The target is a DUF2283 domain-containing protein from Candidatus Woesearchaeota.

Target sequence: MAKTLKGKGEIMYDFKYDILTIRMKDRNYSRSLKFRNFVADIDDKDYITGVRIFDASKVFDADKYILKKIYHADFSASVDDKHIVVELKFVSRYRNKILPLISDSKNFISNFSADVKSHMKLINSTTECKIEA

Starting nanobody binder, numbered sequentially rather than by an antibody scheme: QVQLQESGGGLVQPGGSLRLSCAASGDTSRIWLMGWYRQAPGHQRELVAVKVGEDKTDYTESVKGRFTISRDNARKMVYLQMNSLKPEDTAVYYCNALKLPSRFTSGRLISYWGQGTQVTVSS

Here is the predicted structure of the unmutated complex.
């Protein structure tokens, strides 16, 4: 049975390098797994507790100032026997639009075999994180 | 597919109150955000209120202190209590729902709209 880790986190946007970083609070970082468009950060209990998204403005097709102004976000990461699924959804406040709130979501999916999963030392789990910016 | 049905509109005098209701039906399992927008003749549709998570609500400035949005997730309902109504609040009010993509697909939020309910504030 998969275990669920819940907690609060932080979201940070590096404007210069266009990197969106999500990190759950009060976890001890252990290692990272690099995928095509994102890095998963894993704690010492083998939960995914953070994500770094490169070229974030292109990934979300969003103005960099939208990413700078994220107001609310939810992060979910799940691992099963074949998949890592990371779901990030956010609300940003952007003053010069008719719709002053901009919302978006993105799923990042990576597939692997059981042998690869064991080598990566991933456990079946779900992490749910609420982020206040 | 999500269907949204508004109710509660009508004619009211300045200073009066109305309560709008919106019921969501169909495939409602991944509705993330719900809110209210309005459109007066000759104007673009504008935000009125949106419930952003359980403890956060955004209102357009002109309605702060007068309007209250609430949401009943179990019943898939969103409400707008409108107090101290002004002639400037006259518009068609639309319910909006943002639905998350399936977890195993890459995609964007899908926006659903109701048909609208008319609110008229006049003497």
């Amino acid at each position: 049975m998969a275990k669920t880790l819940k907690g609060k986190g932080e979201i940070m946007y590096d404007f210069k390098y266009d990197i969106l970083t999500i990190r759950m609070k009060d976890r001890n970082y252990s290692r990272s797994l690099k995928f095509r468009n994102f890095v998963a950060d894993i704690d010492d209990k083998d939960y995914i507790t953070g994500v770094r998204i490169f070229d974030a403005s292109k990934v979300f097709d969003a103005d960099k100032y939208i990413l700078k102004k994220i107001y609310h976000a939810d992060f979910s990461a799940s691992v099963d026997d074949k998949h890592i699924v990371v779901e990030l959804k956010f609300v940003s406040r952007y003053r010069n639009k008719i719709l002053p709130l901009i919302s978006d979501s993105k799923n990042f999916i990576s597939n692997f075999s059981a042998d690869v999963k064991s080598h990566m030392k991933l456990i079946n789990s779900t992490t749910e994180c609420k982020i206040e910016a | 597919q999500v269907q949204l049905q508004e109710s509660g509109g009508g004619l009211v005098q300045p200073g009066g109150s109305l309560r709008l209701s919106c019921a969501a039906s169909g495939d409602t399992s991944r509705i993330w955000l719900m809110g209210w927008y309005r459109q007066a003749p000759g104007h673009q549709r504008e935000l009125v209120a949106v419930k952003v998570g359980e403890d956060k609500t955004d209102y357009t400035e002109s309605v702060k202190g007068r309007f209250t949005i609430s949401r009943d997730n179990a019943r898939k309902m969103v409400y707008l209590q409108m107090n101290s109504l002004k002639p400037e609040d006259t518009a068609v009010y639309y319910c909006n729902a943002l639905k998350l993509p399936s977890r195993f697909t890459s995609g964007r939020l899908i926006s659903y709209w109701g048909q609208g309910t008319q609110v008229t504030v006049s003497s």

Nothing here was measured in a laboratory: all structures and effects on binding are computed predictions.

What does Val52Phe/Phe104Tyr do to the starting binder in trial 1? Val52, in CDR2, rests against target His72, while Phe104, in CDR3, lies on target His83 and Val85.

Prediction: The pair is expected to strengthen binding and becomes the current lead. Phe52 keeps His72 and also reaches target Tyr71 and Val91, while Tyr104 has the same partners as before. The larger side chain at 52 probably covers more of the target's strands, though this trial cannot divide the credit.

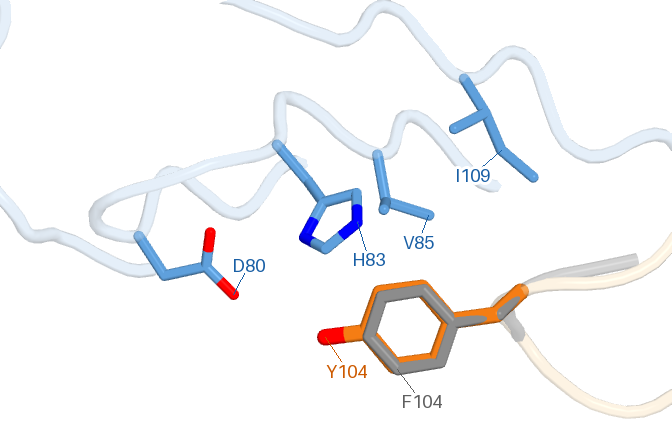
Phe104Tyr is shown with the old side chain in gray, the new one in orange, and target Asp80, His83, Val85 and Ile109 in blue. These views use one predicted model apiece and draw its polar contacts as dashes; the text goes by what most predictions agree on, which may be fewer bonds.

How does Pro101His fare in trial 2? This CDR3 proline only grazes target Glu87, Ser105 and Asn107.

Prediction: Modelled binding weakens. Histidine finds no lasting partner, and the rigid proline may have been helping to shape the loop.

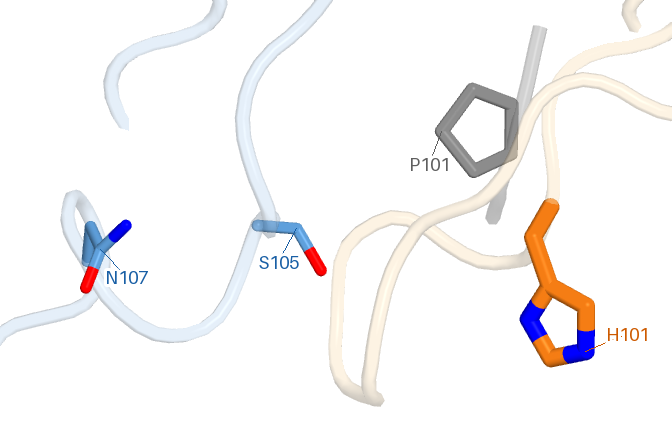
Pro101His is shown beside target Ser105 and Asn107.

What follows from Tyr104Pro in trial 3, where the tyrosine lies against target His83 and Val85?

Prediction: This replacement is predicted to weaken binding. Pro104 meets target Ile109 instead, and binder Arg103 loses its hydrogen bonds to target Ser76 and Ser78 and its salt bridge to Glu87. Proline may bend the loop enough to displace its neighbour, a cost that added packing by binder Trp32 and Asp58 does not offset.

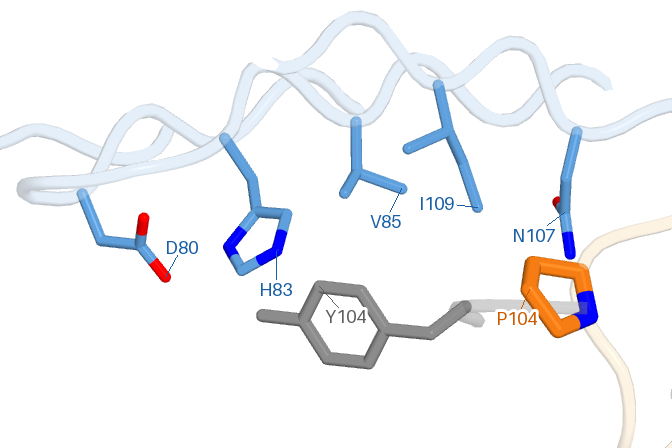
Tyr104Pro appears with target His83, Val85 and Ile109.

What happens with Trp32Tyr/Phe52Val/Tyr104Phe in trial 4? Trp32, in CDR1, contacts target His72, Lys89, Phe90 and Val91 and hydrogen-bonds to Asp74. The other replacements undo trial 1, where Phe52 covered target Tyr71, His72 and Val91, and Tyr104 covered His83 and Val85.

Prediction: Binding is expected to weaken greatly, and the binder cannot be placed reliably. The smaller tyrosine may fail to fill the tryptophan's site, compounding the loss of the earlier gain.

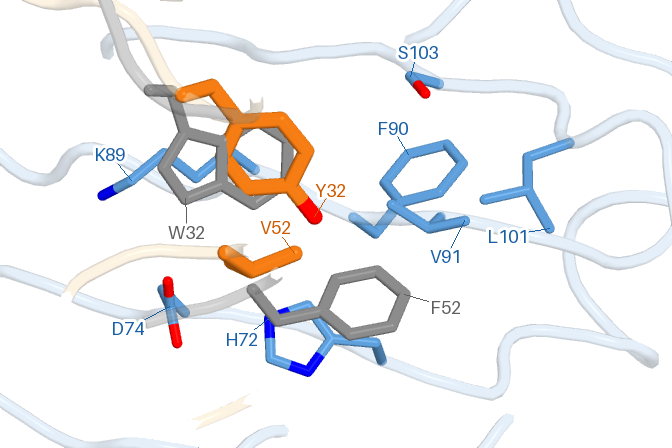
Trp32Tyr/Phe52Val is laid onto the earlier design's pose, near target His72, Asp74, Lys89 and Val91.

Where does Arg30Asp/Arg103Val/Leu109Val take the design in trial 5? Both arginines form salt bridges with target Glu87, and Arg103 also hydrogen-bonds to target Ser76, Ser78 and, through backbone, Asn107. Leu109 lies along target Ser103, Asp104 and Ser105.

Prediction: Computed binding weakens sharply, leaving no trustworthy arrangement to inspect. Removing two positive charges near Glu87 and adding a negative one is a plausible cause, but no replacement is tested alone here.

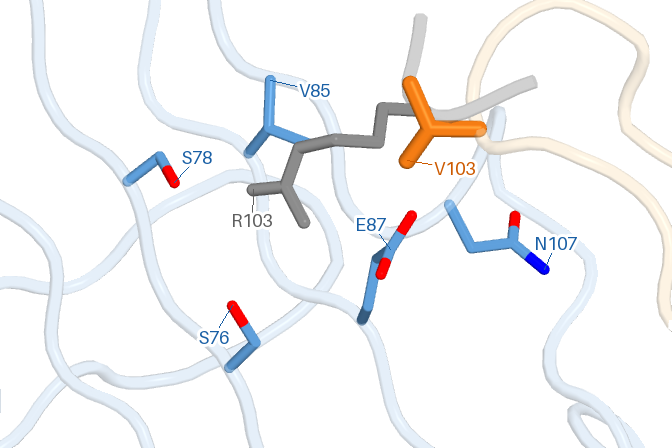
Arg103Val is drawn with target Ser76, Ser78, Val85, Glu87 and Asn107.

What about Trp32Tyr/Phe52Val/Lys56Phe in trial 6? Trp32 and Phe52 share the patch around target His72 and Val91, while Lys56, in CDR2, hydrogen-bonds to His72 and the backbone of target Tyr71.

Prediction: The combination is predicted to weaken binding. Tyr32 retains only target Lys89, Val52 retains only His72, and Phe56 leans on Tyr71 and His72 without the hydrogen bonds. Thinner coverage of the strands may be responsible.

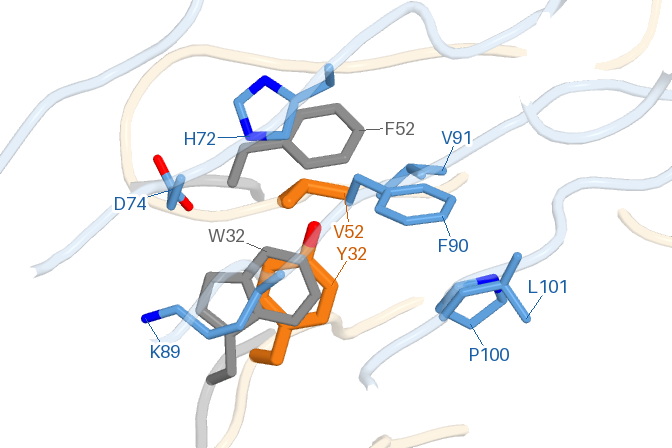
Trp32Tyr/Phe52Val is shown among target His72, Asp74, Lys89, Phe90 and Val91.

How does the binder respond to Leu100Gly in trial 7? This CDR3 leucine sits against target Lys89.

Prediction: Modelled binding weakens. Glycine makes no steady contact, and the binder adopts a different pose. Leucine probably braces the loop against the lysine's hydrocarbon stem, which a flexible residue without a side chain cannot do.

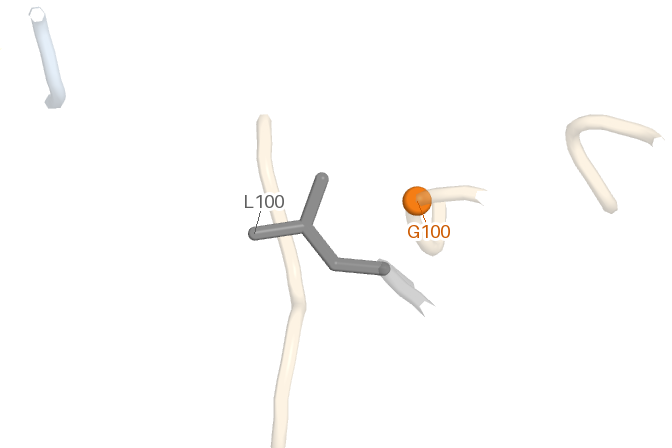
Leu100Gly is shown with the old binder laid onto the new pose and no target residue near enough to draw.

What comes of Asp58Tyr/Ser106Pro/Arg108Gly in trial 8? Asp58, in CDR2, hydrogen-bonds to target Tyr71 and pairs with Arg93. In CDR3, Ser106 brushes target Lys106, and Arg108 forms a salt bridge with target Asp104.

Prediction: Together they are expected to weaken binding severely, and no dependable pose emerges. Removing the charged partners could contribute, as could reshaping CDR3 with proline and glycine.

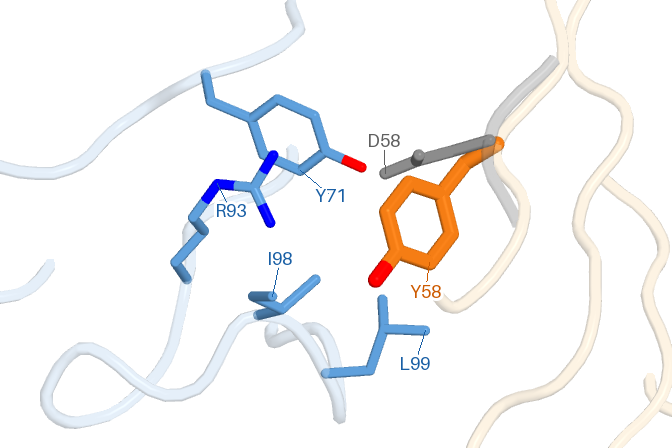
Asp58Tyr is laid onto the earlier design's pose, beside target Tyr71, Arg93, Ile98 and Leu99.

What does Tyr104Ser do in trial 9, at the ring that covers target His83 and Val85?

Prediction: Serine is predicted to weaken binding. It holds no stable contact, the binder shifts, and binder Arg103 loses its hydrogen bond to target Ser78. Taken with the proline result, this suggests that a ring here both supplies packing and steadies the adjacent arginine.

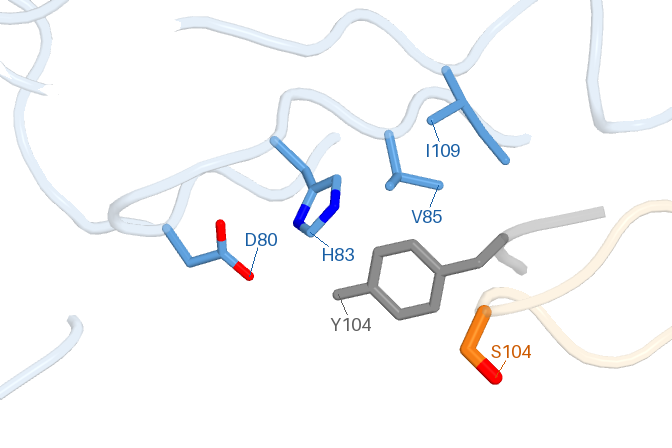
Tyr104Ser appears with target Asp80, His83, Val85 and Ile109.

And Ser106Thr in trial 10, where the binder's serine just skims target Lys106?

Prediction: Computed binding is essentially unchanged, so the trial 1 design remains the current lead. Threonine lightly touches target Asn107 and Ile109, apparently burying too little of its extra methyl group to matter.

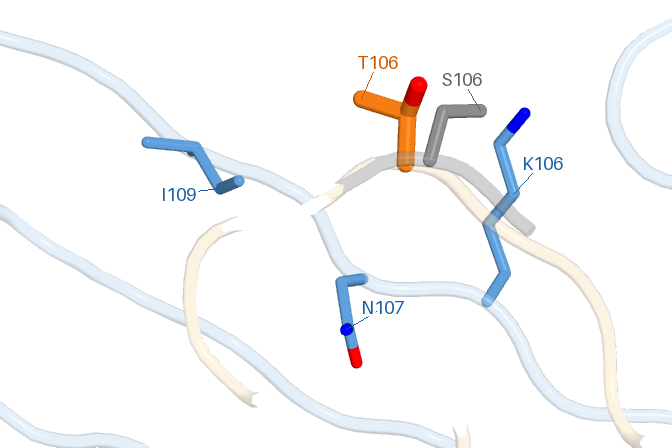
Ser106Thr is shown near target Lys106, Asn107 and Ile109.

What is the effect of Asp58Leu in trial 11? The aspartate has a hydrogen bond to target Tyr71 and a salt bridge to Arg93.

Prediction: Leucine is predicted to strengthen binding and joins the current lead. It nestles against target Tyr71, Arg93 and Leu101, while binder Trp32 and Lys56 gain packing on target Asp74 and His72, respectively. An exposed salt bridge can be worth little because water competes for both charges, so covering nonpolar surface here probably pays more.

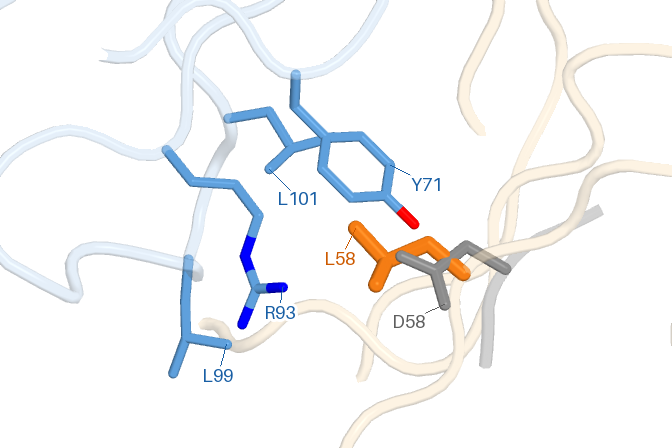
Asp58Leu is drawn with target Tyr71, Arg93, Leu99 and Leu101.

How does Thr57Ala/Leu58Phe/Leu98Gln compare in trial 12? Thr57 grazes target Tyr71, Leu58 contacts target Tyr71, Arg93 and Leu101, and Leu98, in CDR3, scarcely reaches target Ser103.

Prediction: Binding is expected to weaken, and the set is dropped. Ala57 still grazes Tyr71, Phe58 trades target Leu101 for Leu99, and Gln98 hydrogen-bonds to Ser103. CDR3 gains other contacts, but binder Lys56 lets go of target His72, and binder Arg103 of target Val85. Those losses may outweigh the gains.

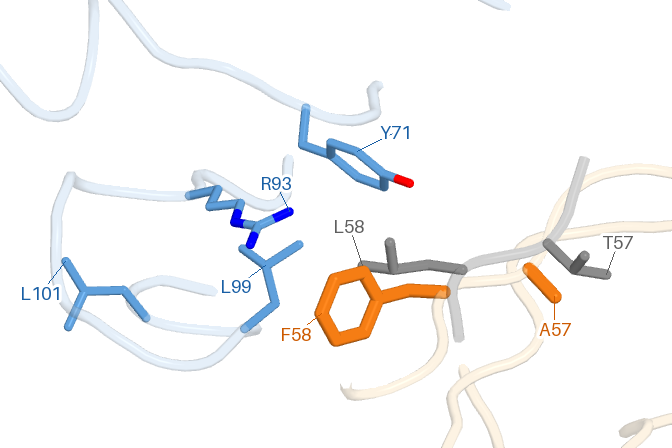
Thr57Ala/Leu58Phe appears beside target Tyr71, Arg93, Leu99 and Leu101.

What does Phe52Val do alone in trial 13? The phenylalanine spans target Tyr71, His72 and Val91.

Prediction: It weakens modelled binding. Valine reaches only His72, and binder Trp32 loses its hold on target His72 and Asp74 as the pose shifts, although contacts form elsewhere, including a salt bridge from binder Lys56 to target Glu132. The ring seems both to cover its own patch and to keep Trp32 seated.

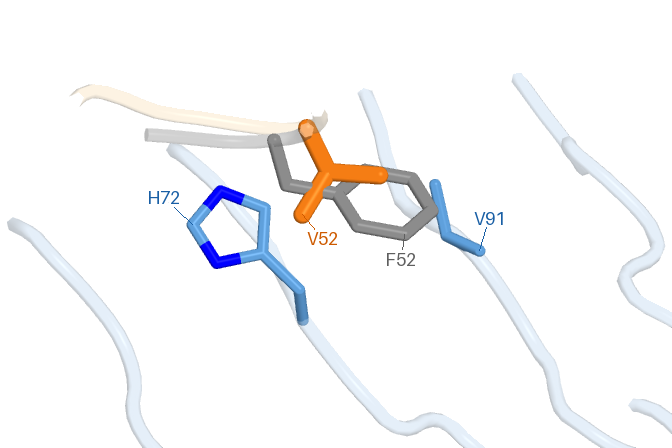
Phe52Val is shown near target His72 and Val91, with the old binder laid onto the new pose.

What results from Arg103Gly in trial 14? The arginine hydrogen-bonds to target Ser76 and Ser78, lies on Val85, pairs with Glu87 and has a backbone hydrogen bond to Asn107.

Prediction: Glycine is expected to weaken binding. Only a faint touch on Asn107 remains, and binder Lys56 and Leu58 lose target His72 and Leu101, respectively. Arginine likely suits this site because its stem covers the valine while its charged tip reaches the polar groups.

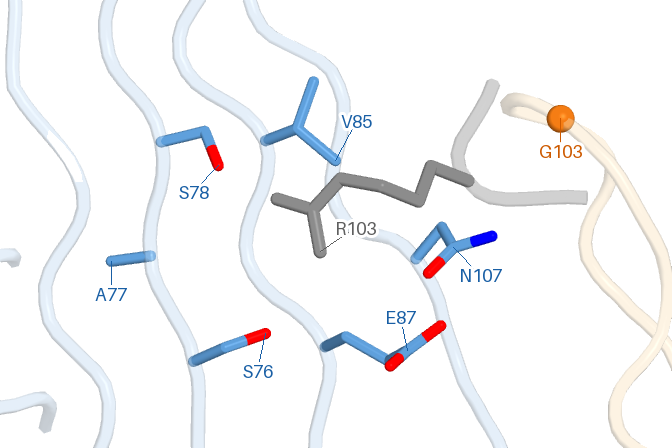
Arg103Gly is drawn with target Ser76, Ser78, Val85, Glu87 and Asn107.

How does Gly53Ser/Thr57Ala/Leu58Phe, all in CDR2, fare in trial 15? Gly53 has no regular partner, Thr57 brushes target Tyr71, and Leu58 rests on target Tyr71, Arg93 and Leu101.

Prediction: The set is predicted to strengthen binding, and all three replacements enter the current lead. Phe58 lies against target Tyr71, Pro100 and Leu101, and binder framework Leu47 also gains Pro100, though binder Trp32 and Lys56 lose target His72. Ser53 has no steady contact, and Ala57 only brushes Tyr71. A closer fit to the target loop may explain the gain, but no replacement is isolated.

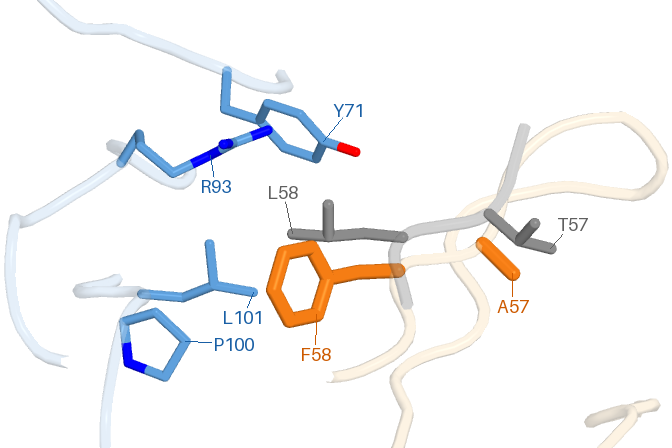
Thr57Ala/Leu58Phe is shown with target Tyr71, Arg93, Pro100 and Leu101.

What does Leu98Gln do by itself in trial 16, given that the leucine hardly meets target Ser103?

Prediction: Computed binding weakens greatly. Glutamine finds no stable partner, binder Glu46 and Leu47 lose target Ile98, and Leu47 also loses Pro100. Leucine may support the binder's own structure in a way that polar glutamine cannot, which would also fit trial 12.

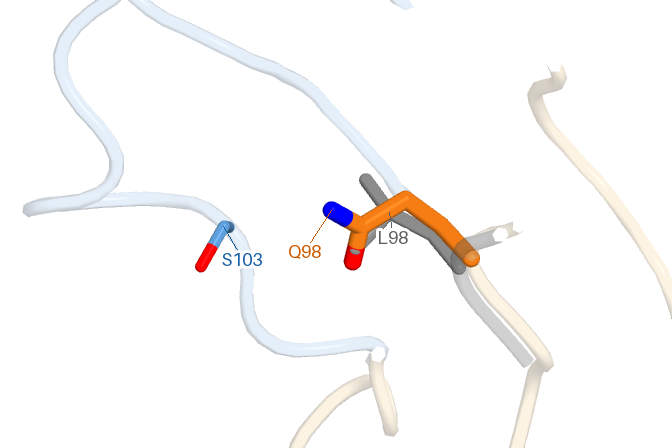
Leu98Gln appears next to target Ser103.

What about Ser106Ile in trial 17, at the serine that lightly touches target Lys106?

Prediction: Isoleucine is expected to weaken binding. It makes no lasting contact, and binder Glu46 and Leu47 lose target Ile98. Since threonine was tolerated, a small polar residue may suit this spot, but the local contacts do not explain the framework losses.

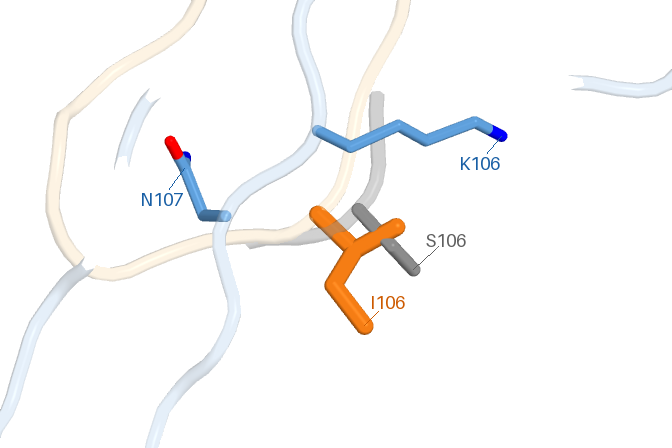
Ser106Ile is drawn near target Lys106 and Asn107.

What follows from Trp32Glu/Leu100Trp/Pro101Glu in trial 18? Trp32 hydrogen-bonds to target Asp74 and covers Lys89, Phe90 and Val91. Leu100 also meets Lys89, and Pro101 skims target Glu87, Ser105 and Asn107.

Prediction: Modelled binding weakens drastically, with no credible placement of the binder. New negative charges near Asp74 and Glu87, the missing ring at 32 and crowding at 100 could each play a part.

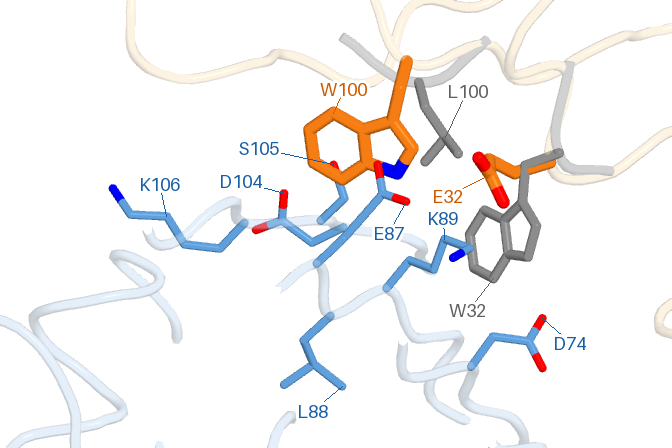
Trp32Glu/Leu100Trp is laid onto the earlier design's pose, near target Asp74, Glu87, Lys89 and Ser105.

The best design overall comes from trial 15. It carries Val52Phe/Gly53Ser/Thr57Ala/Asp58Phe/Phe104Tyr and is predicted to bind far more strongly than the start, with a confidently modelled interface.

Final sequence: QVQLQESGGGLVQPGGSLRLSCAASGDTSRIWLMGWYRQAPGHQRELVAVKFSEDKAFYTESVKGRFTISRDNARKMVYLQMNSLKPEDTAVYYCNALKLPSRYTSGRLISYWGQGTQVTVSS

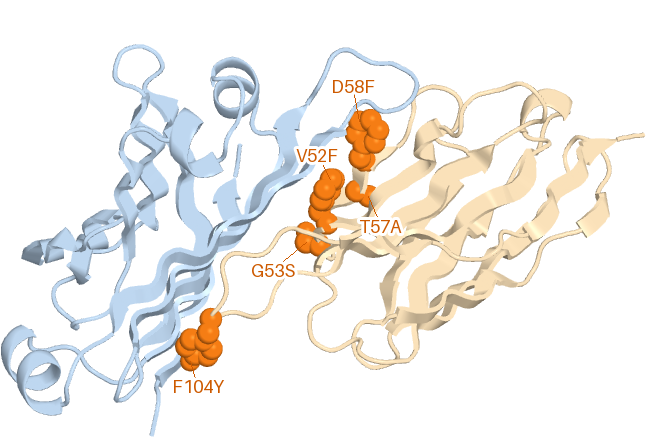
The final complex shows the target in pale blue and the binder in pale orange, with side chains that differ from the start as orange spheres.

For this target, the predictions favor aromatic side chains laid across its strands: Trp32 over target Lys89 to Val91, Phe52 over target Tyr71, His72 and Val91, and Tyr104 over target His83 and Val85. At binder position 58 they favor a hydrophobic residue over aspartate, either leucine or, alongside Ser53 and Ala57, phenylalanine. Nearby, framework Gln44, Glu46 and Leu47 hold the target loop around Ile98.

On the polar side, they favor arginine at 103, reaching target Ser76, Ser78 and Glu87. The best design also keeps salt bridges from Arg30 to target Glu87 and from Arg108 to target Asp104, though neither was tested alone, along with backbone hydrogen bonds from CDR3 to target Asn107.

They argue against shrinking binder residues 52, 100, 103 or 104 and, less certainly, against adding acids near the target's own. They also favor keeping Leu98, Pro101 and a small polar residue at 106, all of which seem to matter despite scarcely touching the target.